Lecture Notes on a Minibinder for an SCP2 Domain-Containing Protein

The target is an SCP2 domain-containing protein from bacteria.

Target sequence: MKFPSKEWVERYREELNRSPWTESGKGWVYGPISLVIKKDEKIGIDNDVYIYLDIDKGFCKEAKIVSKEEGEKAPFVIYGEYERWKQIIKGELEPIKALAQGKLQLKGNLATIVRFVKAAEDMVKTAQKVPTEFIA
Starting binder: GPPFNSEEIQAAFRDFRKLLPKLDPERAERLLEEFVRVLEEFSDDEISEEEMLEKLRRILASQ

Predicted complex (target, then binder):
């Protein structure tokens, strides 16, 4: 499945709901998270891609690609270049390390995010289980 | 969950990001690992918020 795509995001939701994240994320009551792949015309990403994750108490109710207007409404929005998301999916970059290094940028309450390091790690390990074709 | 001192945690991340480019790559990687380990300890309820912040401040001050 191509990353990013509707099919990839739907498969990620399925894998997430049967992953260790269902336990590590069970305390999460702080609302949806948007993951943003920044525009990169060199690889055919003509606009920022907003992946909206409606997660609550260790369950992902919905995962979909949405408009900027919809995605920006999430209380947590995490931005990065395509290459950073690729590194994360390949297991080459850990999410909290990426935030600490400024390789990902967070809009939202950082103090809340740091309570859920294990959950973030489990979400990334789950993404690594999705059969992924990278566009670049 | 209980309120955090969001300003202190945000300041620690900002200070850390300013520090990393000033270090050689090997030292920067070790410091990053220490910083993240402290966050993991807090996330795992092994240390309190106060203990986490003190450890982060100590890491930053050691440079």
């Amino acid at each position: 499945m191509k990353f990013p795509s509707k099919e990839w995001v739907e498969r990620y939701r399925e894998e997430l709901n049967r992953s260790p994240w269902t336990e590590s994320g069970k305390g999460w009551v702080y609302g949806p998270i948007s993951l943003v792949i920044k525009k990169d015309e060199k690889i055919g990403i003509d606009n920022d891609v907003y992946i909206y994750l409606d997660i609550d108490k260790g369950f992902c109710k919905e995962a979909k690609i949405v408009s900027k207007e919809e995605g920006e409404k999430a209380p947590f929005v995490i931005y990065g270049e395509y290459e950073r998301w690729k590194q994360i999916i390949k297991g080459e970059l850990e999410p909290i390390k990426a935030l600490a290094q400024g390789k990902l940028q967070l809009k939202g309450n950082l103090a809340t995010i740091v309570r859920f390091v294990k959950a973030a790690e489990d979400m990334v390990k789950t993404a690594q289980k999705v059969p992924t074709e990278f566009i670049a | 969950g209980p309120p955090f001192n969001s300003e202190e945690i945000q300041a620690a991340f900002r200070d850390f990001r300013k520090l990393l480019p000033k270090l050689d790559p090997e030292r920067a990687e070790r410091l990053l690992e220490e910083f993240v380990r402290v966050l993991e300890e807090f996330s795992d309820d092994e240390i309190s918020e106060e203990e986490m912040l003190e450890k982060l401040r100590r890491i930053l001050a050691s440079q």

Every structure and every binding outcome in these notes is the output of structure prediction; none of it has been measured.

The first mutant carries F4E/L39V, one mutation in each of the binder's first two helices. It is predicted to improve binding over the starting design. Binder Phe4 packs against Ala111 and Arg115 of the target, and Glu4 makes no steady contact there. Val39 still packs on target Val114, as Leu39 does. Elsewhere, binder Ser6 gains a hydrogen bond to target Asn109, and the Ser43 side chain adds one to the backbone of Val114. The gain may come from these small adjustments, but the pair cannot be separated. Both mutations carry forward, so this mutant becomes the running best.

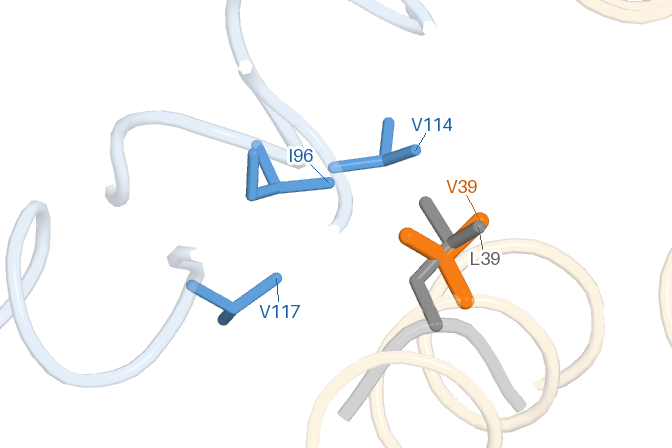
Close-up of L39V, with the old side chain in gray, the new one in orange and target residues Ile96, Val114 and Val117 in blue. Only one of the repeated predictions is pictured each time, with dashes for its possible hydrogen bonds; the discussion ignores those that don't recur across predictions.

The second mutant adds F13V/R17K, both in helix 1. Predicted binding is much weaker than that of the running best, which stays as it was. Phe13 packs on target Leu99, Ala100, Leu110 and Val114, while Val13 keeps only Leu110. Arg17 hydrogen-bonds to the backbone of target Leu99 and packs on Ala100, Gln101 and Gly102; Lys17 keeps only Ala100. A few new contacts appear in helix 2 and at Met52, evidently without compensating. A likely reason is that valine is too small to fill the space of a phenyl ring, though the lysine may share the blame.

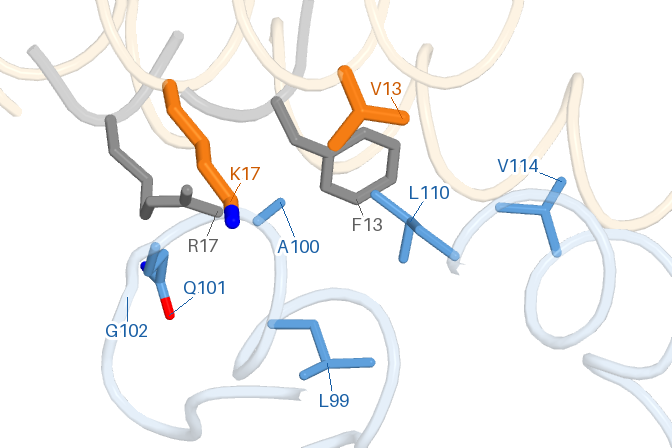
Close-up of F13V and R17K, with target residues Leu99, Ala100, Gln101, Gly102, Leu110 and Val114.

Next comes L32A/V36Q, two mutations in helix 2. Computed binding goes down sharply, and the running best is kept. Ala32 still touches target Lys97 and Gln101, as Leu32 does, but with a much smaller side chain. Gln36 stays against Lys97 and gains a hydrogen bond to target Glu94, where Val36 offers only nonpolar packing. So a new polar contact does not rescue this mutant. The loss of nonpolar bulk is a plausible cause, shared between the two positions in a proportion we cannot tell.

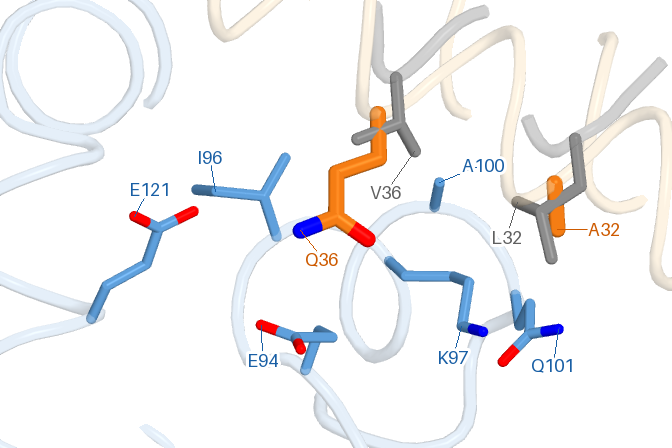
Close-up of L32A and V36Q, with target residues Glu94, Ile96, Lys97, Ala100, Gln101 and Glu121.

The mutant L20F/E33R changes the end of helix 1 and the start of helix 2. It ranks worse than the running best and is set aside. Leu20 packs on target Gln101, and Phe20 has no steady partner. Glu33 only grazes target Lys97, whereas Arg33 forms a salt bridge with Glu94 and packs on Ile96. The binder also settles in a different pose, so the contacts cannot be compared one for one. Swapping the charge at position 33 may help to favor the new pose, since arginine is drawn to acidic Glu94 and not to basic Lys97.

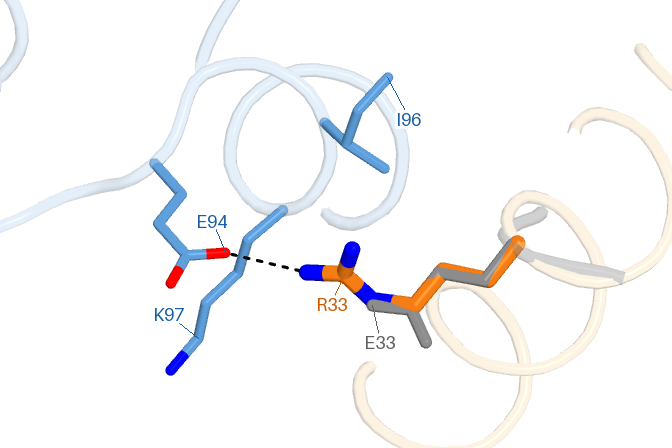
Close-up of E33R, with the old binder laid onto the new pose and target residues Glu94, Ile96 and Lys97.

F16Y/L32A pairs a helix 1 mutation with the alanine already seen at position 32. Predicted binding is greatly reduced, and the running best stands. Tyr16 still packs on target Ala100, and Ala32 still reaches Lys97 and Gln101. The losses are nearby: binder Arg17 and Phe35 both give up their packing on Ala100, and Ser43 loses its hydrogen bond to the backbone of Val114. Tyrosine's added hydroxyl may sit poorly in a nonpolar spot, but the smaller Ala32 could equally be responsible.

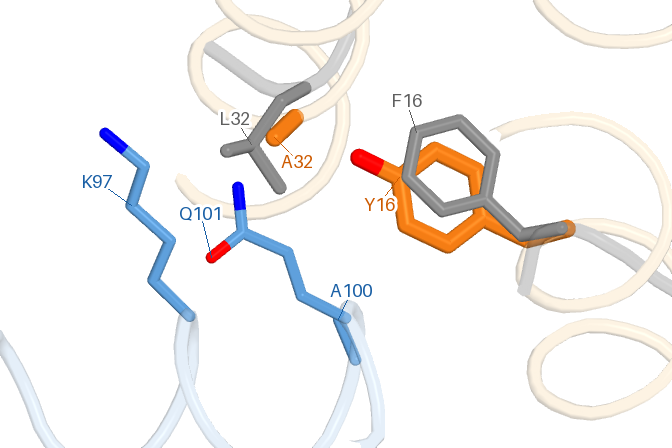
Close-up of F16Y and L32A, with target residues Lys97, Ala100 and Gln101.

R17G/V36Q returns to two positions already visited, one in each helix. This mutant is predicted to impair binding severely, so neither mutation is kept. Gly17 has no side chain to reach Leu99, Gln101 or Gly102, and only its backbone hydrogen-bonds with target Ala100. Gln36 still packs on Lys97 and now hydrogen-bonds to target Glu121. Binder Asp45 gains a salt bridge with Arg115, while Ser43 loses two of its backbone hydrogen bonds, to Val114 and Val117. The missing side chain at position 17 is one reasonable explanation, with Gln36 as another suspect.

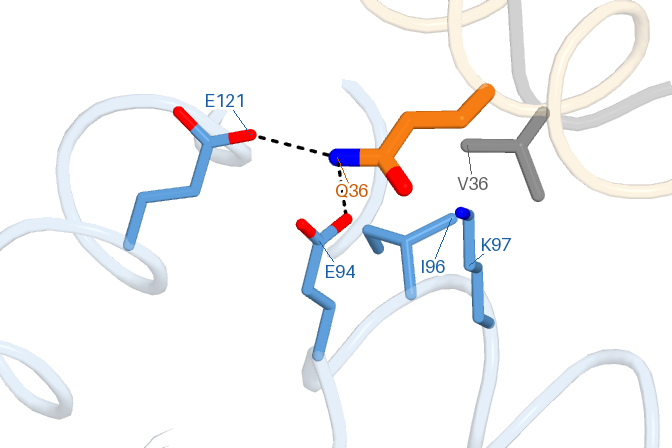
Close-up of V36Q, with target residues Glu94, Ile96, Lys97 and Glu121.

The next mutant, R17Q/E40K, tries another side chain at position 17 and reverses a charge in helix 2. Its predicted binding is stronger than the running best. Gln17 keeps the hydrogen bond to the backbone of target Leu99 and the packing on Gln101 and Gly102, giving up only Ala100. Glu40 lies close to two target residues of its own charge, Glu94 and Glu121; Lys40 forms salt bridges with both and packs on Val117. Replacing repulsion with attraction probably helps, though Gln17 came along with it. Both mutations join the running best.

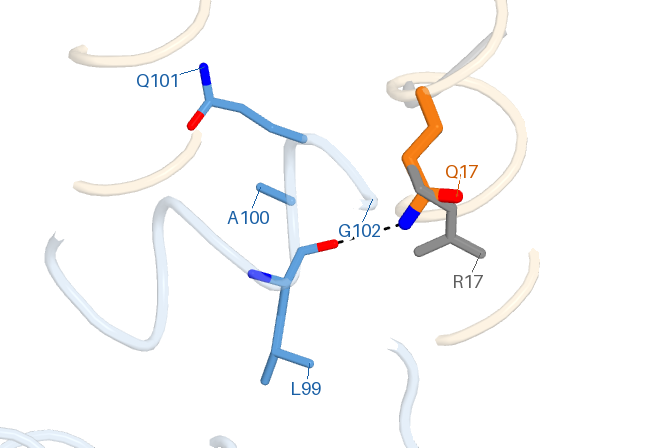
Close-up of R17Q, with target residues Leu99, Ala100, Gln101 and Gly102.

S6E/V36F enlarges one side chain in each helix. Predicted binding is essentially unchanged, and the running best remains in place. Ser6 only brushes the target, whereas Glu6 packs on Asn109 and Leu110 and hydrogen-bonds to the backbone of Leu110 and Ala111. Phe36 spreads from Ile96 and Lys97 to Glu94 and Val117 as well. Against that, the salt bridges from binder Glu29 to Lys97 and from Lys40 to Glu94 disappear. Gains and losses may roughly cancel, which is a reminder that more contacts need not mean better predicted binding.

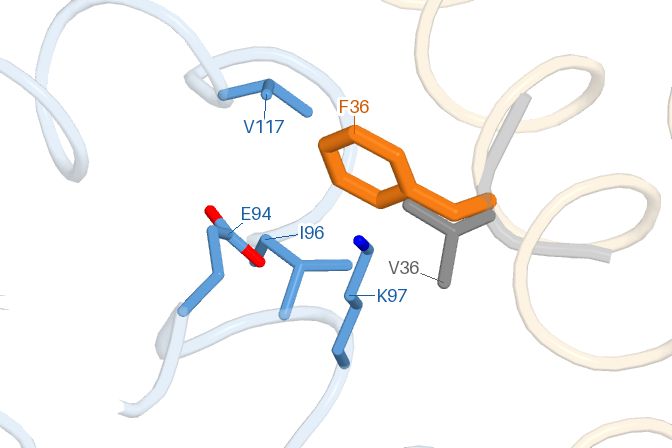
Close-up of V36F, with target residues Glu94, Ile96, Lys97 and Val117.

N5H/F13V places two mutations in helix 1, the second of them met before. Computed binding drops heavily, and the running best is retained. Neither Asn5 nor His5 has a steady contact with the target. Val13 again keeps only Leu110, losing Leu99, Ala100 and Val114, and binder Phe16 no longer packs on Ala100. Since position 5 stays away from the target, the lost phenyl ring is the likelier cause, though this pair alone does not prove it.

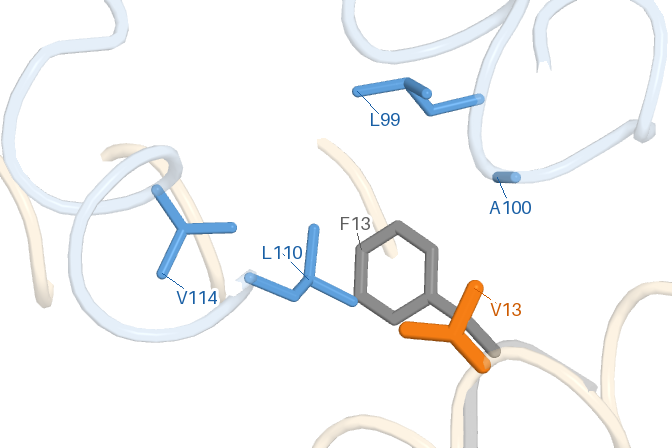
Close-up of F13V, with target residues Leu99, Ala100, Leu110 and Val114.

S6N/I9L makes two modest mutations near the start of helix 1. The mutant ranks better than the running best and replaces it. Asn6 packs on target Asn109 and Ala111, and its side chain hydrogen-bonds to the backbone of Leu110 and Ala111, where Ser6 makes only slight contact. Leu9 keeps Ile9's packing on Leu110 and Ala111 and adds Val114, although binder Phe13 gives up its own contact with Val114. The new polar and nonpolar contacts both fit the improvement, and the two mutations cannot be ranked against each other.

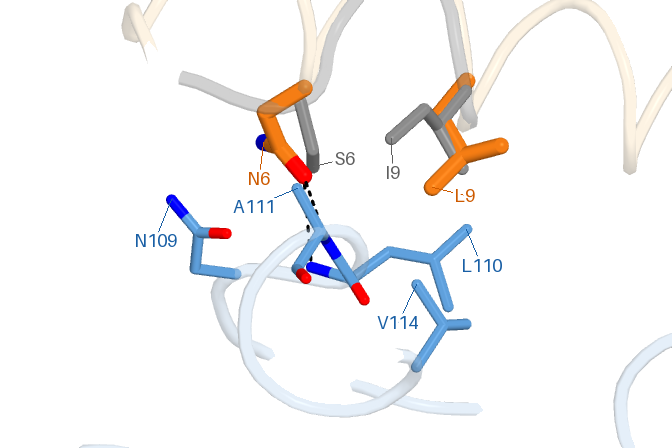
Close-up of S6N and I9L, with target residues Asn109, Leu110, Ala111 and Val114.

L9V/S43P shortens the new leucine and puts a proline in helix 2. It is predicted to impair binding badly, and the running best does not change. The prediction settles on no trustworthy placement for this mutant, so there are no new contacts to read. What is at stake is clear: Leu9 packs on Leu110, Ala111 and Val114, and the Ser43 side chain hydrogen-bonds to the backbone of Val114, Arg115 and Val117. Proline cannot make those side-chain hydrogen bonds and tends to disrupt helices, so it is a natural suspect.

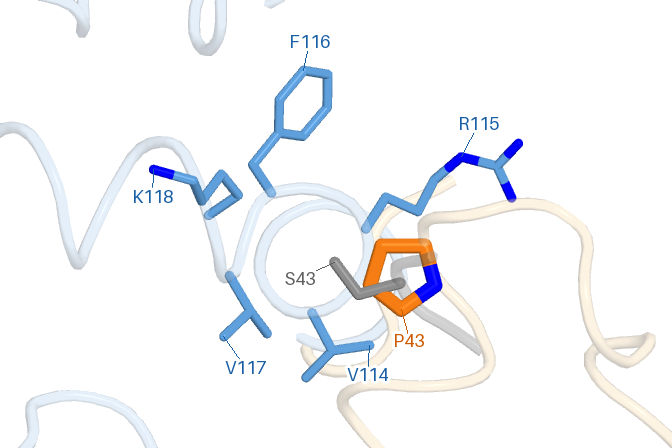
Close-up of S43P, with the variant laid onto the earlier design's pose and target residues Val114, Arg115, Phe116, Val117 and Lys118.

Q17D/K40I alters the two positions that changed together earlier. Predicted binding is far weaker, so Gln17 and Lys40 stay. Asp17 packs only on target Gln101, without the hydrogen bond to the Leu99 backbone or the contact with Gly102. Ile40 barely meets Val117 and has no salt bridge to Glu94 or Glu121. An uncharged side chain cannot pair with those two acids, which probably accounts for part of the loss, with Asp17 a possible contributor.

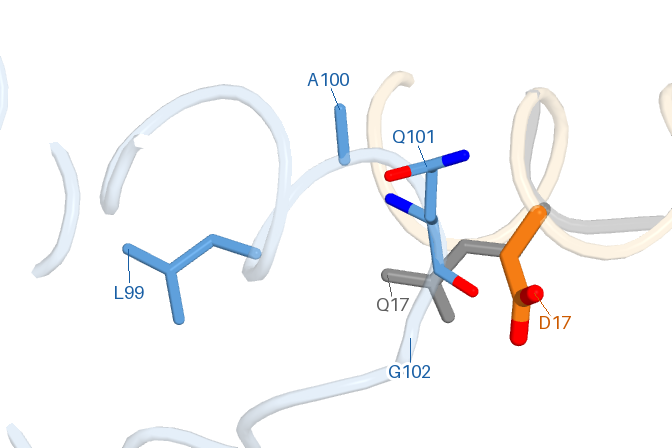
Close-up of Q17D, with target residues Leu99, Ala100, Gln101 and Gly102.

R27E/E41A changes two helix 2 residues that lack steady contact with the target. Predicted binding is about level with the running best, which is kept. Glu27 and Ala41 are as detached from the target as Arg27 and Glu41 were. The simplest reading is that side chains away from the interface have little direct say in it, even when their charge changes.

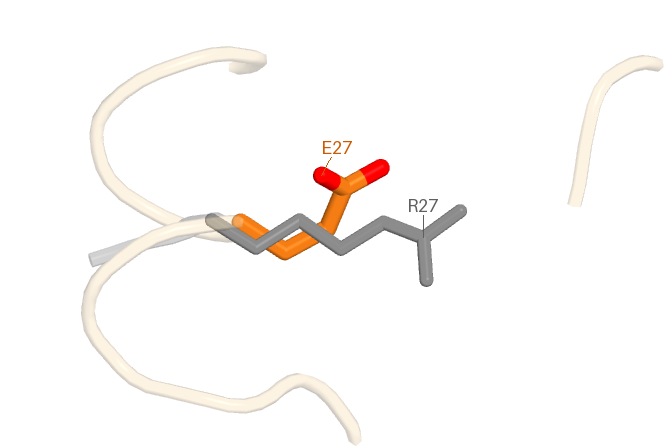
Close-up of R27E, where no target residue lies close enough to be drawn.

F13Y/F16I alters two neighboring aromatic positions on helix 1. The mutant ranks worse, and both phenylalanines remain. Tyr13 still packs on target Leu99, Ala100 and Leu110, and Ile16 still packs on Ala100. The one listed loss is binder Asn6's packing on Ala111, so the contacts explain little. Tyrosine's polar hydroxyl or the missing ring at position 16 may disturb the fit.

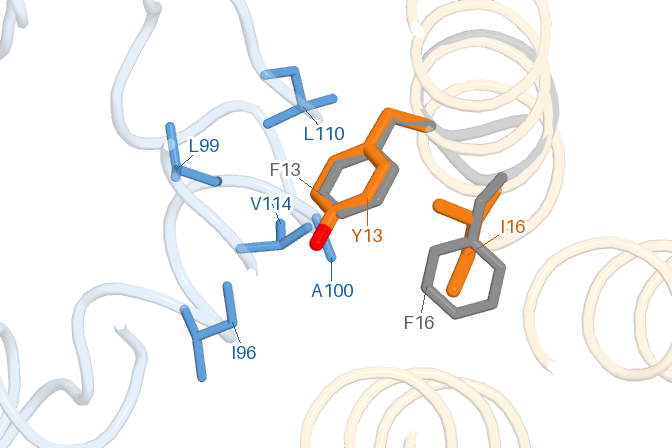
Close-up of F13Y and F16I, with target residues Ile96, Leu99, Ala100, Leu110 and Val114.

F16Y/K40Q combines the tyrosine tried earlier with an uncharged side chain at position 40. Computed binding goes down by a wide margin, leaving the running best as it was. Tyr16 keeps its packing on target Ala100. Gln40 only skims Val117 and Glu121, and both of Lys40's salt bridges are gone. Glutamine is polar but carries no charge to pair with the acids, a likely part of the problem, while Tyr16 remains a second candidate.

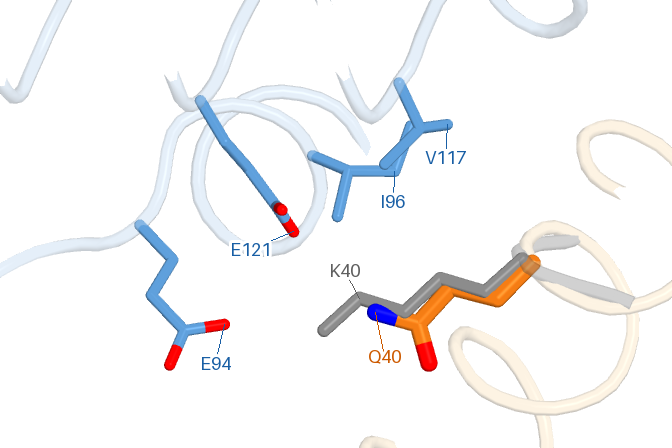
Close-up of K40Q, with target residues Glu94, Ile96, Val117 and Glu121.

L9F/V39I enlarges one nonpolar side chain in each helix. Predicted binding is much reduced, and Leu9 and Val39 are kept. Phe9 touches the same target residues as Leu9: Leu110, Ala111 and Val114. Ile39 likewise keeps Ile96 and Val114. The contacts therefore do not explain the result. The added bulk may strain a close fit, but that is only a guess.

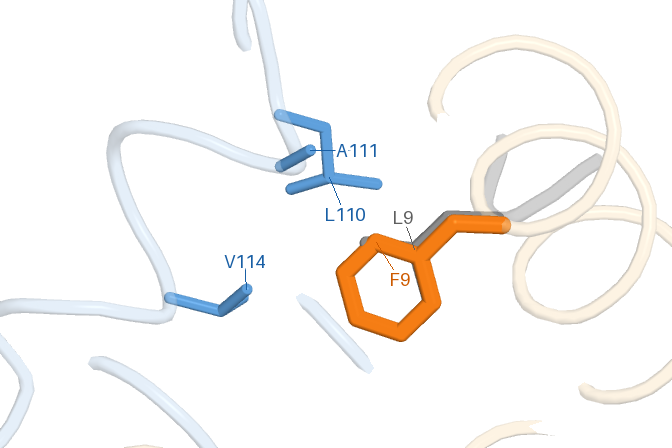
Close-up of L9F, with target residues Leu110, Ala111 and Val114.

Q10M/F42D changes one residue in each helix. Predicted binding falls steeply below the running best, and neither mutation is adopted. Met10 still packs on target Leu110, as Gln10 does. Phe42 packs on Val114 and Arg115, whereas Asp42 hardly touches Arg115 and loses Val114; binder Val39 also lets go of Ile96. A small, charged side chain is a poor substitute for a phenyl ring beside nonpolar Val114, which makes F42D the more likely cause, though Met10 is not cleared.

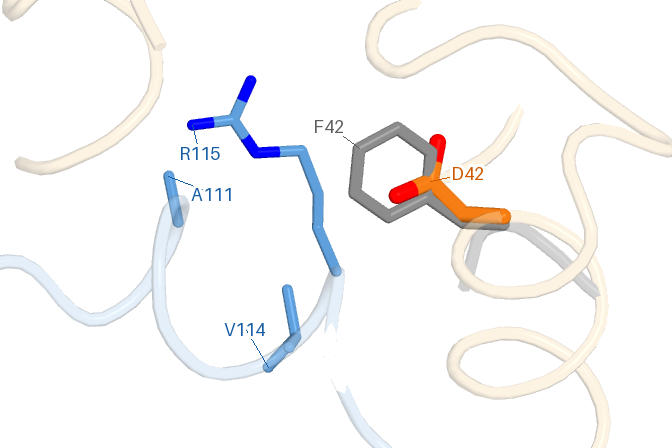
Close-up of F42D, with target residues Ala111, Val114 and Arg115.

The series ends here, and the overall best is the running best that combines F4E/L39V, R17Q/E40K and S6N/I9L. Its predicted binding is far stronger than that of the starting design.

Best design: GPPENNEELQAAFRDFQKLLPKLDPERAERLLEEFVRVVKEFSDDEISEEEMLEKLRRILASQ

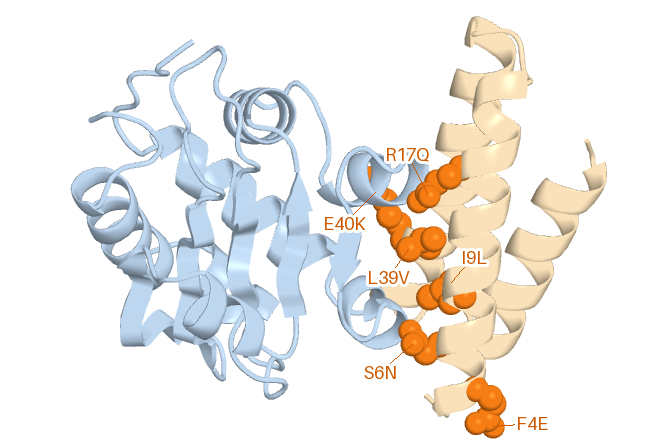
The whole final complex, with the target in pale blue, the binder in pale orange and the side chains that differ from the start as orange spheres.

What does this target want from a binder? The predictions favor two helices that present a nonpolar core with well-placed polar contacts around it. In helix 1, Phe13 and Phe16 face Leu99, Ala100 and Leu110 of the target; every replacement tried there ranks worse, always with a partner mutation. Leucine suits position 9, beside Leu110, Ala111 and Val114, while valine and phenylalanine both appear in much weaker pairs. In helix 2, Leu32, Val39 and Phe42 supply further nonpolar packing. Position 36 appears to tolerate phenylalanine, but glutamine there appears only in mutants that fare much worse.

The polar positions need a specific match. Position 40 favors lysine, which can pair with target Glu94 and Glu121; glutamate, glutamine and isoleucine all do worse in their pairs. Position 17 favors glutamine, which reaches the Leu99 backbone, over lysine, glycine or aspartate. Asn6 and Ser43 also hydrogen-bond to the target's backbone. The predictions advise against shrinking the phenylalanines, placing acids near Glu94 and Glu121, or putting proline at position 43. Because the mutations came in pairs, most of these lessons are strong hints, and testing them one at a time would be the natural next step.